# Tuning an antibody against a plasmid stabilization protein

The starting design is an antibody Fv whose placement on its target, a plasmid stabilization system protein from Bacillota, cannot be modelled reliably.

Starting design: VH: QVQLQESGPGLVKPSETLSLTCTVSGFSVSSHALHWVRQAPGKGLEWLGVILIFDLKYYNTPFTSRLTISVDTSKNQFSLKLSSVTAADTAVYYCARVGSRAFEHWGQGTLVTVSS VL: EIVLTQSPDFQSVTPKEKVTITCRASQSVDSLLHWYQQKPDQSPKLLIKHASTLASGIPSRFSGSGSGTDFTLTINSLEAEDAATYYCQQSFSQPLTFGQGTKLEIK

Target: MQEYKVILTWEAVYDITQIAEYIETKFGRERADQFQYDIQQEIEKLGYQTERFLKTQLFYRNYAIHKKPFSPSIIFYVKIEFTDEIHVLRVLREERNWEKMLEKQQKYTYPE

All structures and shifts in binding here come from computation, not experiment. Residues are numbered sequentially along each chain, and CDRs are the antibody's binding loops. Each mutant is built on and compared with the incumbent, the best design so far.

## Heavy-chain S28T

What does an extra methyl group on this CDR-H1 serine do? S28T is predicted to leave binding about the same, so the incumbent stays. Neither design has a dependable pose, but threonine's similar size and hydroxyl may explain the tolerance.

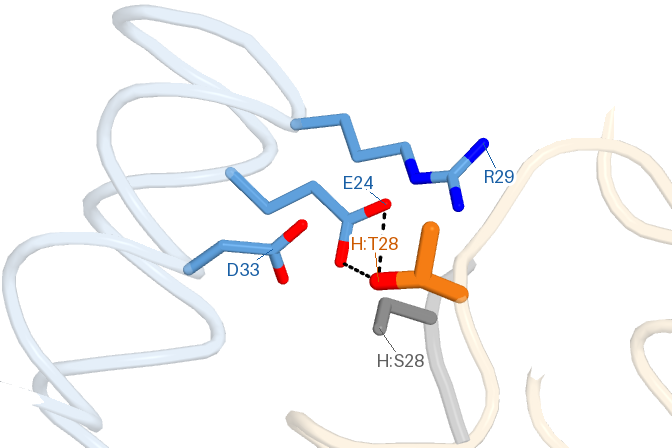
Heavy-chain S28T, with the old side chain gray, the new one orange, and target E24, R29 and D33 blue. The close-ups each come from a single predicted structure, whose polar contacts are dashed; the text follows the consensus of the predictions, so the two can differ.

## Heavy-chain F54E

How does an acid fare in place of a CDR-H2 ring? F54E is expected to hurt and is dropped. Losing hydrophobic surface or burying a charge could be responsible, though the pose is too uncertain to tell.

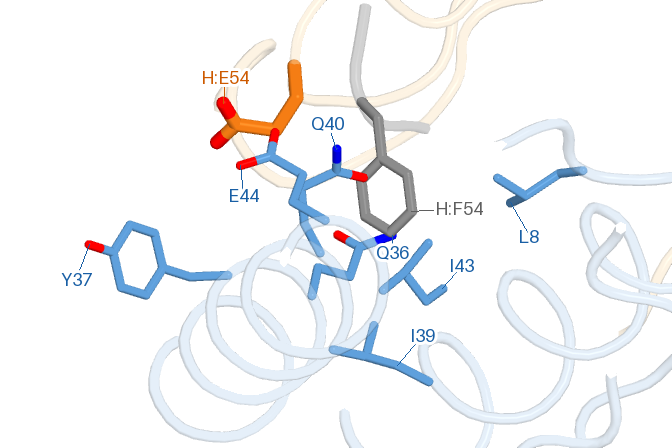
Heavy-chain F54E with target L8, Q36, I39, Q40 and I43.

## Heavy-chain V98I

Does lengthening this CDR-H3 valine by one carbon matter? Little change is predicted for V98I, and valine stays. Both side chains are branched and nonpolar, and no reliable contacts distinguish them.

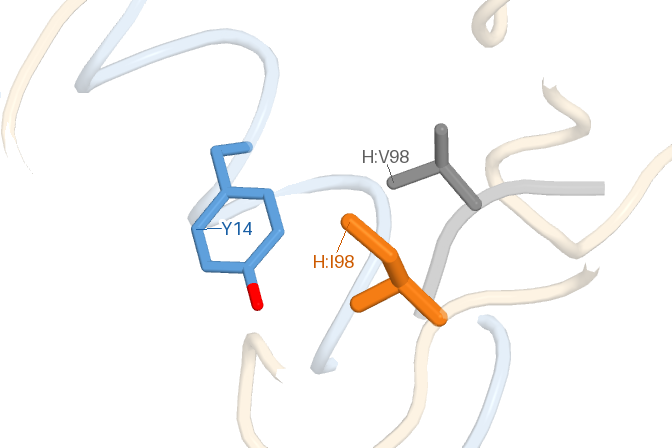
Heavy-chain V98I with target Y14.

## Heavy-chain I53W

What happens when CDR-H2 takes on a tryptophan? I53W is predicted to impair binding and is set aside. The double ring may not fit where isoleucine does, a tentative reading without a settled pose.

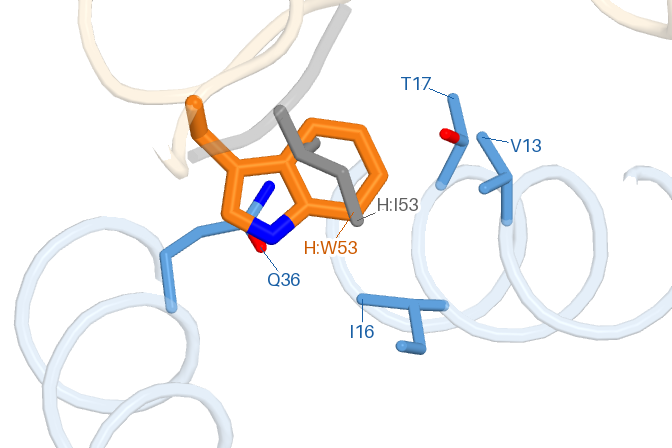
Heavy-chain I53W with target V13, I16, T17 and Q36.

## Heavy-chain Y58S and R101F

What if CDR-H2 trades a ring for serine while CDR-H3 trades a charge for a ring? Together, Y58S and R101F are expected to hurt, and neither is kept. With contacts unresolved and the substitutions paired, neither can be singled out.

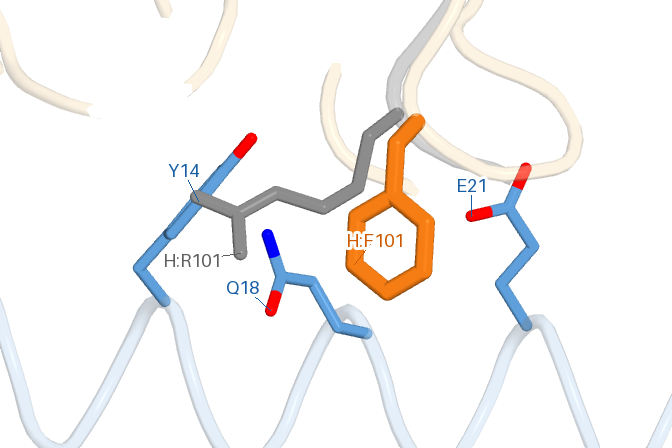
Heavy-chain R101F with target Y14, Q18 and E21, the old binder superimposed on the new pose.

## Heavy-chain V50N

How does a polar amide compare with valine in CDR-H2? V50N makes little predicted difference, leaving the incumbent in place. The pose remains uncertain, so contacts offer no explanation.

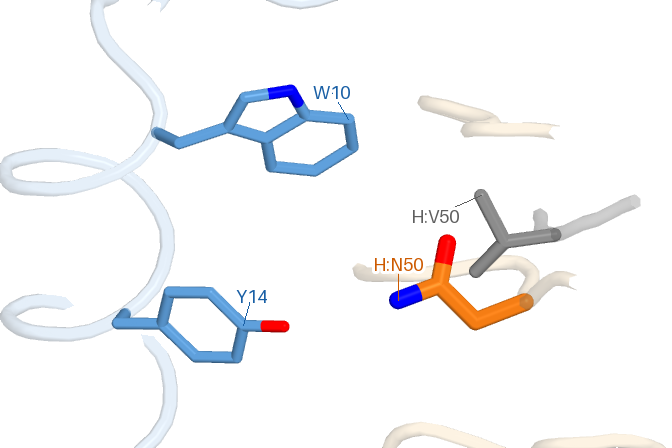
Heavy-chain V50N with target W10 and Y14.

## Heavy-chain S28K

What does lysine do at this CDR-H1 position? S28K is predicted to impair binding, so serine stays. No contacts can be trusted, but since threonine is tolerated, lysine's length or positive charge is a plausible cause.

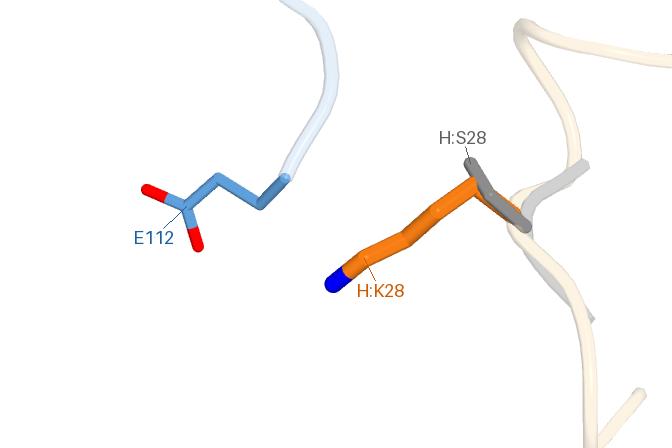
Heavy-chain S28K with target E112, the old binder superimposed on the new pose.

## Heavy-chain F27Y

Does a hydroxyl on this CDR-H1 ring matter? F27Y is predicted to improve binding, and the mutant becomes the incumbent. The antibody now has a credible pose, in which heavy-chain Y27 grazes target E24. A polar tip may suit that acidic neighbor, although so faint a contact hardly explains the gain.

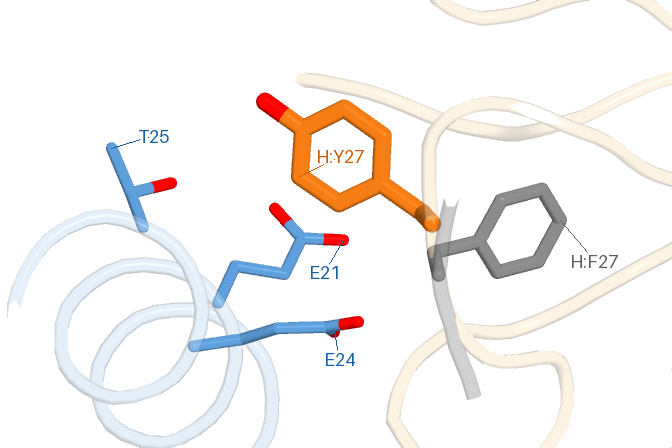
Heavy-chain F27Y with target E21, E24 and T25.

## Heavy-chain A33V

What follows from enlarging this CDR-H1 alanine? A33V is expected to help and is carried forward. Alanine only brushes T17 on a target helix, whereas valine rests against it, probably filling spare room with its two methyl groups. The gain comes even though heavy-chain F54 loses its contact with target I16.

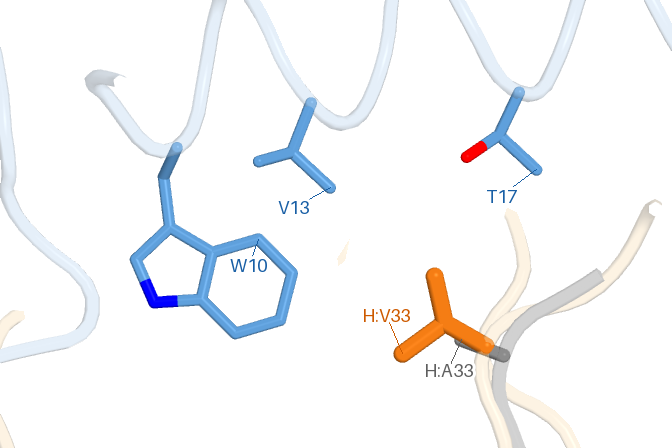
Heavy-chain A33V with target W10, V13 and T17.

## Heavy-chain L52V and light-chain L96F

What if a CDR-H2 leucine shrinks while a CDR-L3 leucine turns aromatic? L52V with L96F is predicted to improve binding greatly, and both join the incumbent.

Heavy-chain V52 keeps leucine's contacts with target W10 and V13 but gives up target P111. Light-chain F96 lies against target W10, where leucine has no consistent partner, and heavy-chain F54 regains target I16. Enclosing the tryptophan's broad ring from both chains may be the benefit, but neither substitution is tested alone.

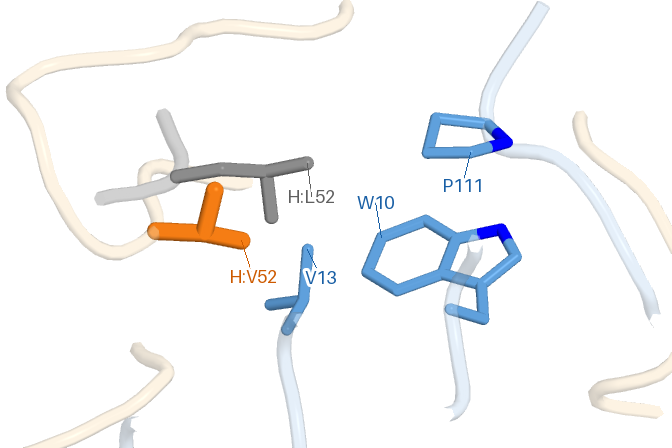
Heavy-chain L52V with target W10, V13 and P111.

## Light-chain F92Y

How does tyrosine compare with phenylalanine in CDR-L3? F92Y is expected neither to help nor to hurt, and is not adopted. Either ring leans on T109 in a target loop, suggesting that the hydroxyl adds little. Elsewhere, heavy-chain S31 loses its packing against target E21.

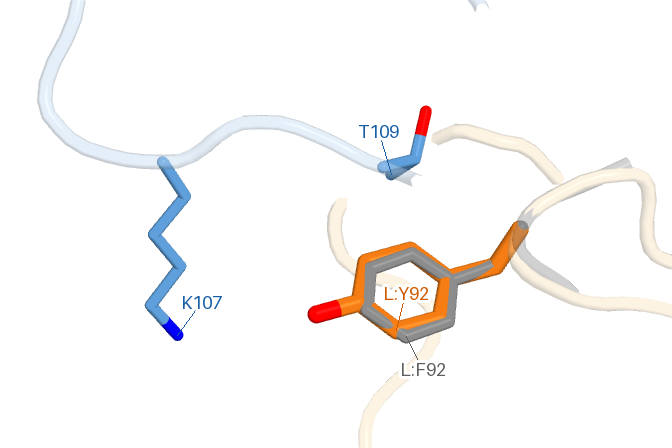
Light-chain F92Y with target K107 and T109.

## Heavy-chain S31L and light-chain Q94N

What comes of pairing a CDR-H1 leucine with a shorter CDR-L3 amide? S31L and Q94N together are expected to help, giving a new incumbent.

Heavy-chain S31 sits against target A20 and E21 and hydrogen-bonds to E24; leucine gives up that bond and spreads across target E24, A32 and Q36. Light-chain N94 keeps glutamine's hydrogen bond to the target P111 backbone but sheds its packing there. Heavy-chain V50 also gains target W10, while heavy-chain V33 loses target T17. Leucine's wider reach may outweigh the losses, though the credit cannot be divided.

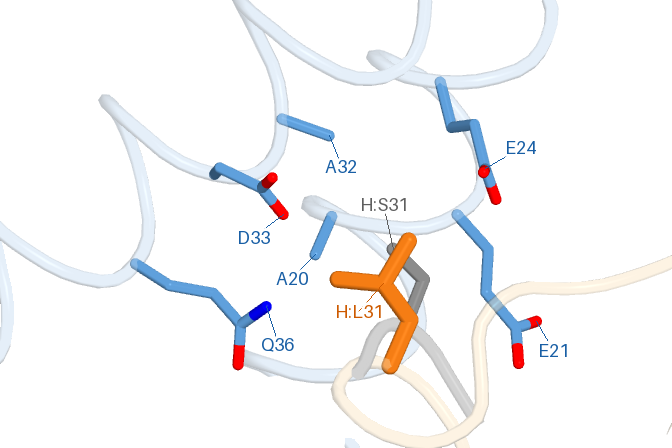
Heavy-chain S31L with target A20, E21, E24, A32 and Q36.

## Heavy-chain V98A

What does trimming this CDR-H3 valine do? V98A is predicted to improve binding and is retained. Valine presses on target Y14, while alanine scarcely reaches it, and heavy-chain S28 gains a backbone hydrogen bond with target E24. The smaller residue may let the antibody settle differently. Simple crowding is a doubtful explanation, since the larger isoleucine is neutral in the starting design.

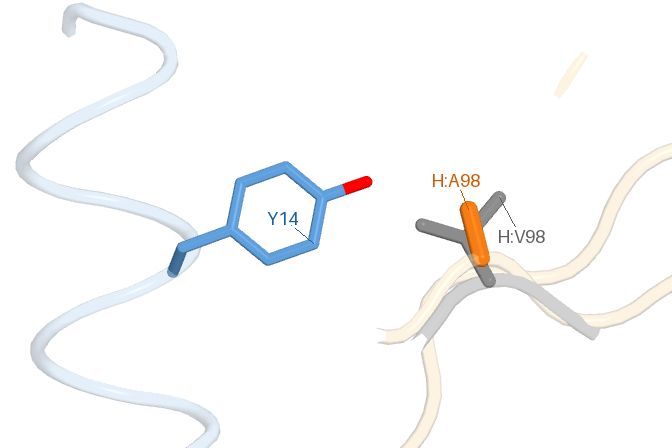
Heavy-chain V98A with target Y14.

## Heavy-chain G99T and S100N

How do two larger polar residues fare in CDR-H3? Predicted binding is about level for G99T with S100N, so the incumbent stands. Both positions skim target Y14 before and after, and glycine's faint touch on target Q18 disappears. The added atoms apparently find little to hold.

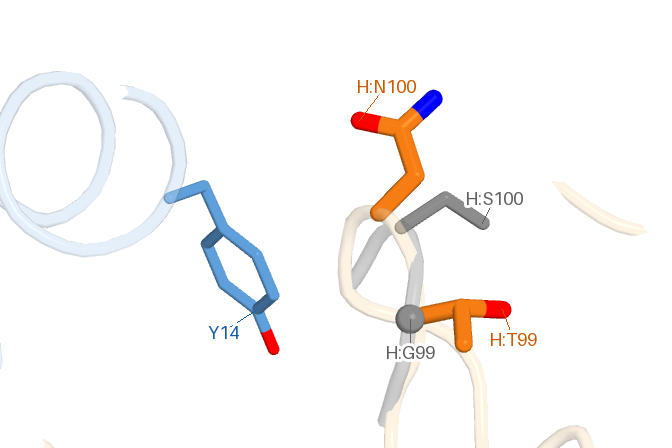
Heavy-chain G99T and S100N with target Y14.

## Heavy-chain S28T and light-chain F92N

What if threonine in CDR-H1 accompanies asparagine in CDR-L3? S28T with F92N is expected to make little difference, and neither is kept. Like serine, heavy-chain T28 hydrogen-bonds with target E24 and rests on target R29. Light-chain N92 only grazes target T109, which phenylalanine packs against, and heavy-chain I53 loses target V13. The ring seems dispensable, unless the substitutions offset each other.

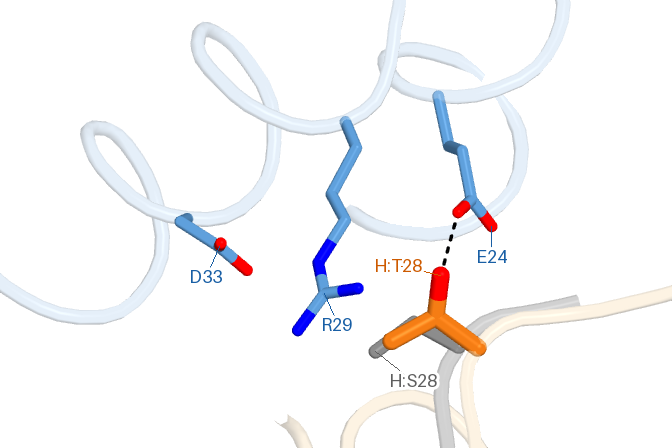
Heavy-chain S28T with target E24, R29 and D33.

## Light-chain D30Y

What happens when a CDR-L1 acid becomes aromatic? D30Y leaves predicted binding roughly unchanged, and aspartate stays. Its salt bridge with target K107 gives way to tyrosine packing on that lysine, joined by light-chain F92. Lysine offers both a charge and a hydrocarbon stem, so one interaction may compensate for the other.

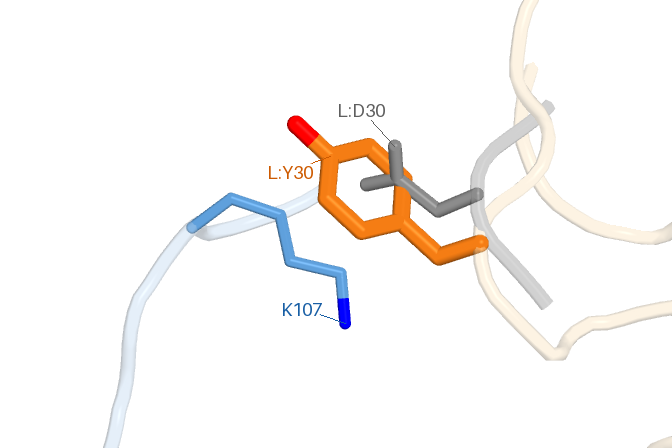
Light-chain D30Y with target K107.

## Heavy-chain I53P

How does proline fare in CDR-H2? I53P is expected to hurt and is discarded. Isoleucine nestles against target V13 and I16, whereas proline makes only glancing contact with target V13, T17 and Q36. As tryptophan also does worse, this hydrophobic patch seems to prefer isoleucine's size and shape.

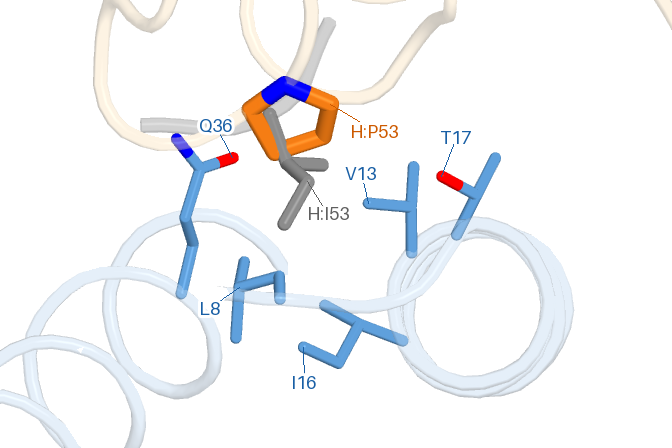
Heavy-chain I53P with target L8, V13, I16, T17 and Q36.

## Heavy-chain H32N and light-chain F92Y

What results from an amide in CDR-H1 alongside tyrosine in CDR-L3? No clear change is predicted for H32N with F92Y, and the incumbent holds. Histidine's hydrogen bond to target E21 is replaced by a slight touch on target T17, while light-chain Y92 preserves the packing on target T109. That hydrogen bond appears not to be essential.

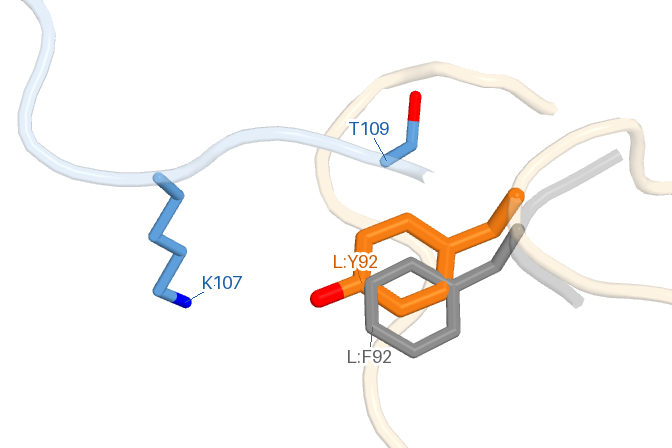
Light-chain F92Y with target K107 and T109.

## The final design and what the target wants

The best design carries heavy-chain F27Y, S31L, A33V, L52V and V98A with light-chain Q94N and L96F. It is predicted to bind far better than the start, through a confidently modelled interface.

Final design: VH: QVQLQESGPGLVKPSETLSLTCTVSGYSVSLHVLHWVRQAPGKGLEWLGVIVIFDLKYYNTPFTSRLTISVDTSKNQFSLKLSSVTAADTAVYYCARAGSRAFEHWGQGTLVTVSS VL: EIVLTQSPDFQSVTPKEKVTITCRASQSVDSLLHWYQQKPDQSPKLLIKHASTLASGIPSRFSGSGSGTDFTLTINSLEAEDAATYYCQQSFSNPFTFGQGTKLEIK

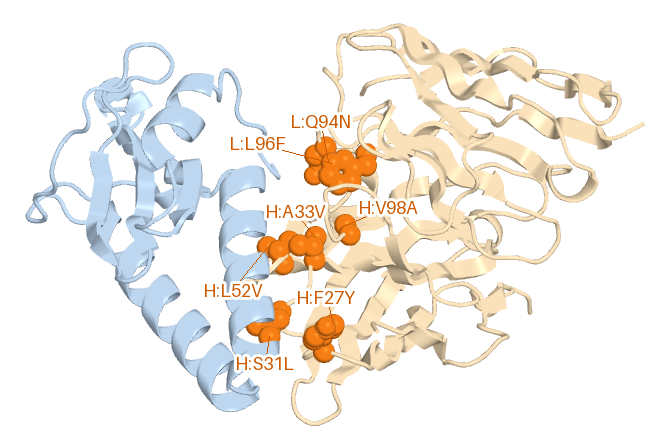
The final complex, with the target pale blue, the binder pale orange, and side chains that differ from the start as orange spheres.

The predictions favor well-fitted nonpolar cover for the target's helices. Heavy-chain V33, V50 and V52 and light-chain F96 surround target W10, although asparagine is tolerated at heavy-chain position 50 in the starting design. Heavy-chain I53 meets target V13 and I16, and the ring of heavy-chain F54 lies among target L8, I16, Q36, I39, Q40 and I43. Heavy-chain Y27 and L31 flank target E24, with the leucine now also against target A20.

Polar partners complete the interface. Heavy-chain R97 forms a salt bridge with target E21, while heavy-chain R101 pairs with target E11, lies against W10 and Y14, and hydrogen-bonds to T109. Along the target's terminal loop, heavy-chain Y58 covers target P111 and E112, and light-chain N94 bonds to the backbone. Light-chain positions 30 and 92 appear more permissive.

On the heavy chain, the predictions favor alanine at position 98 and a small hydroxyl residue at 28, where lysine might be repelled by target R29. They weigh against an acid at 54, tryptophan or proline at 53, and the combination of serine at 58 with phenylalanine at 101.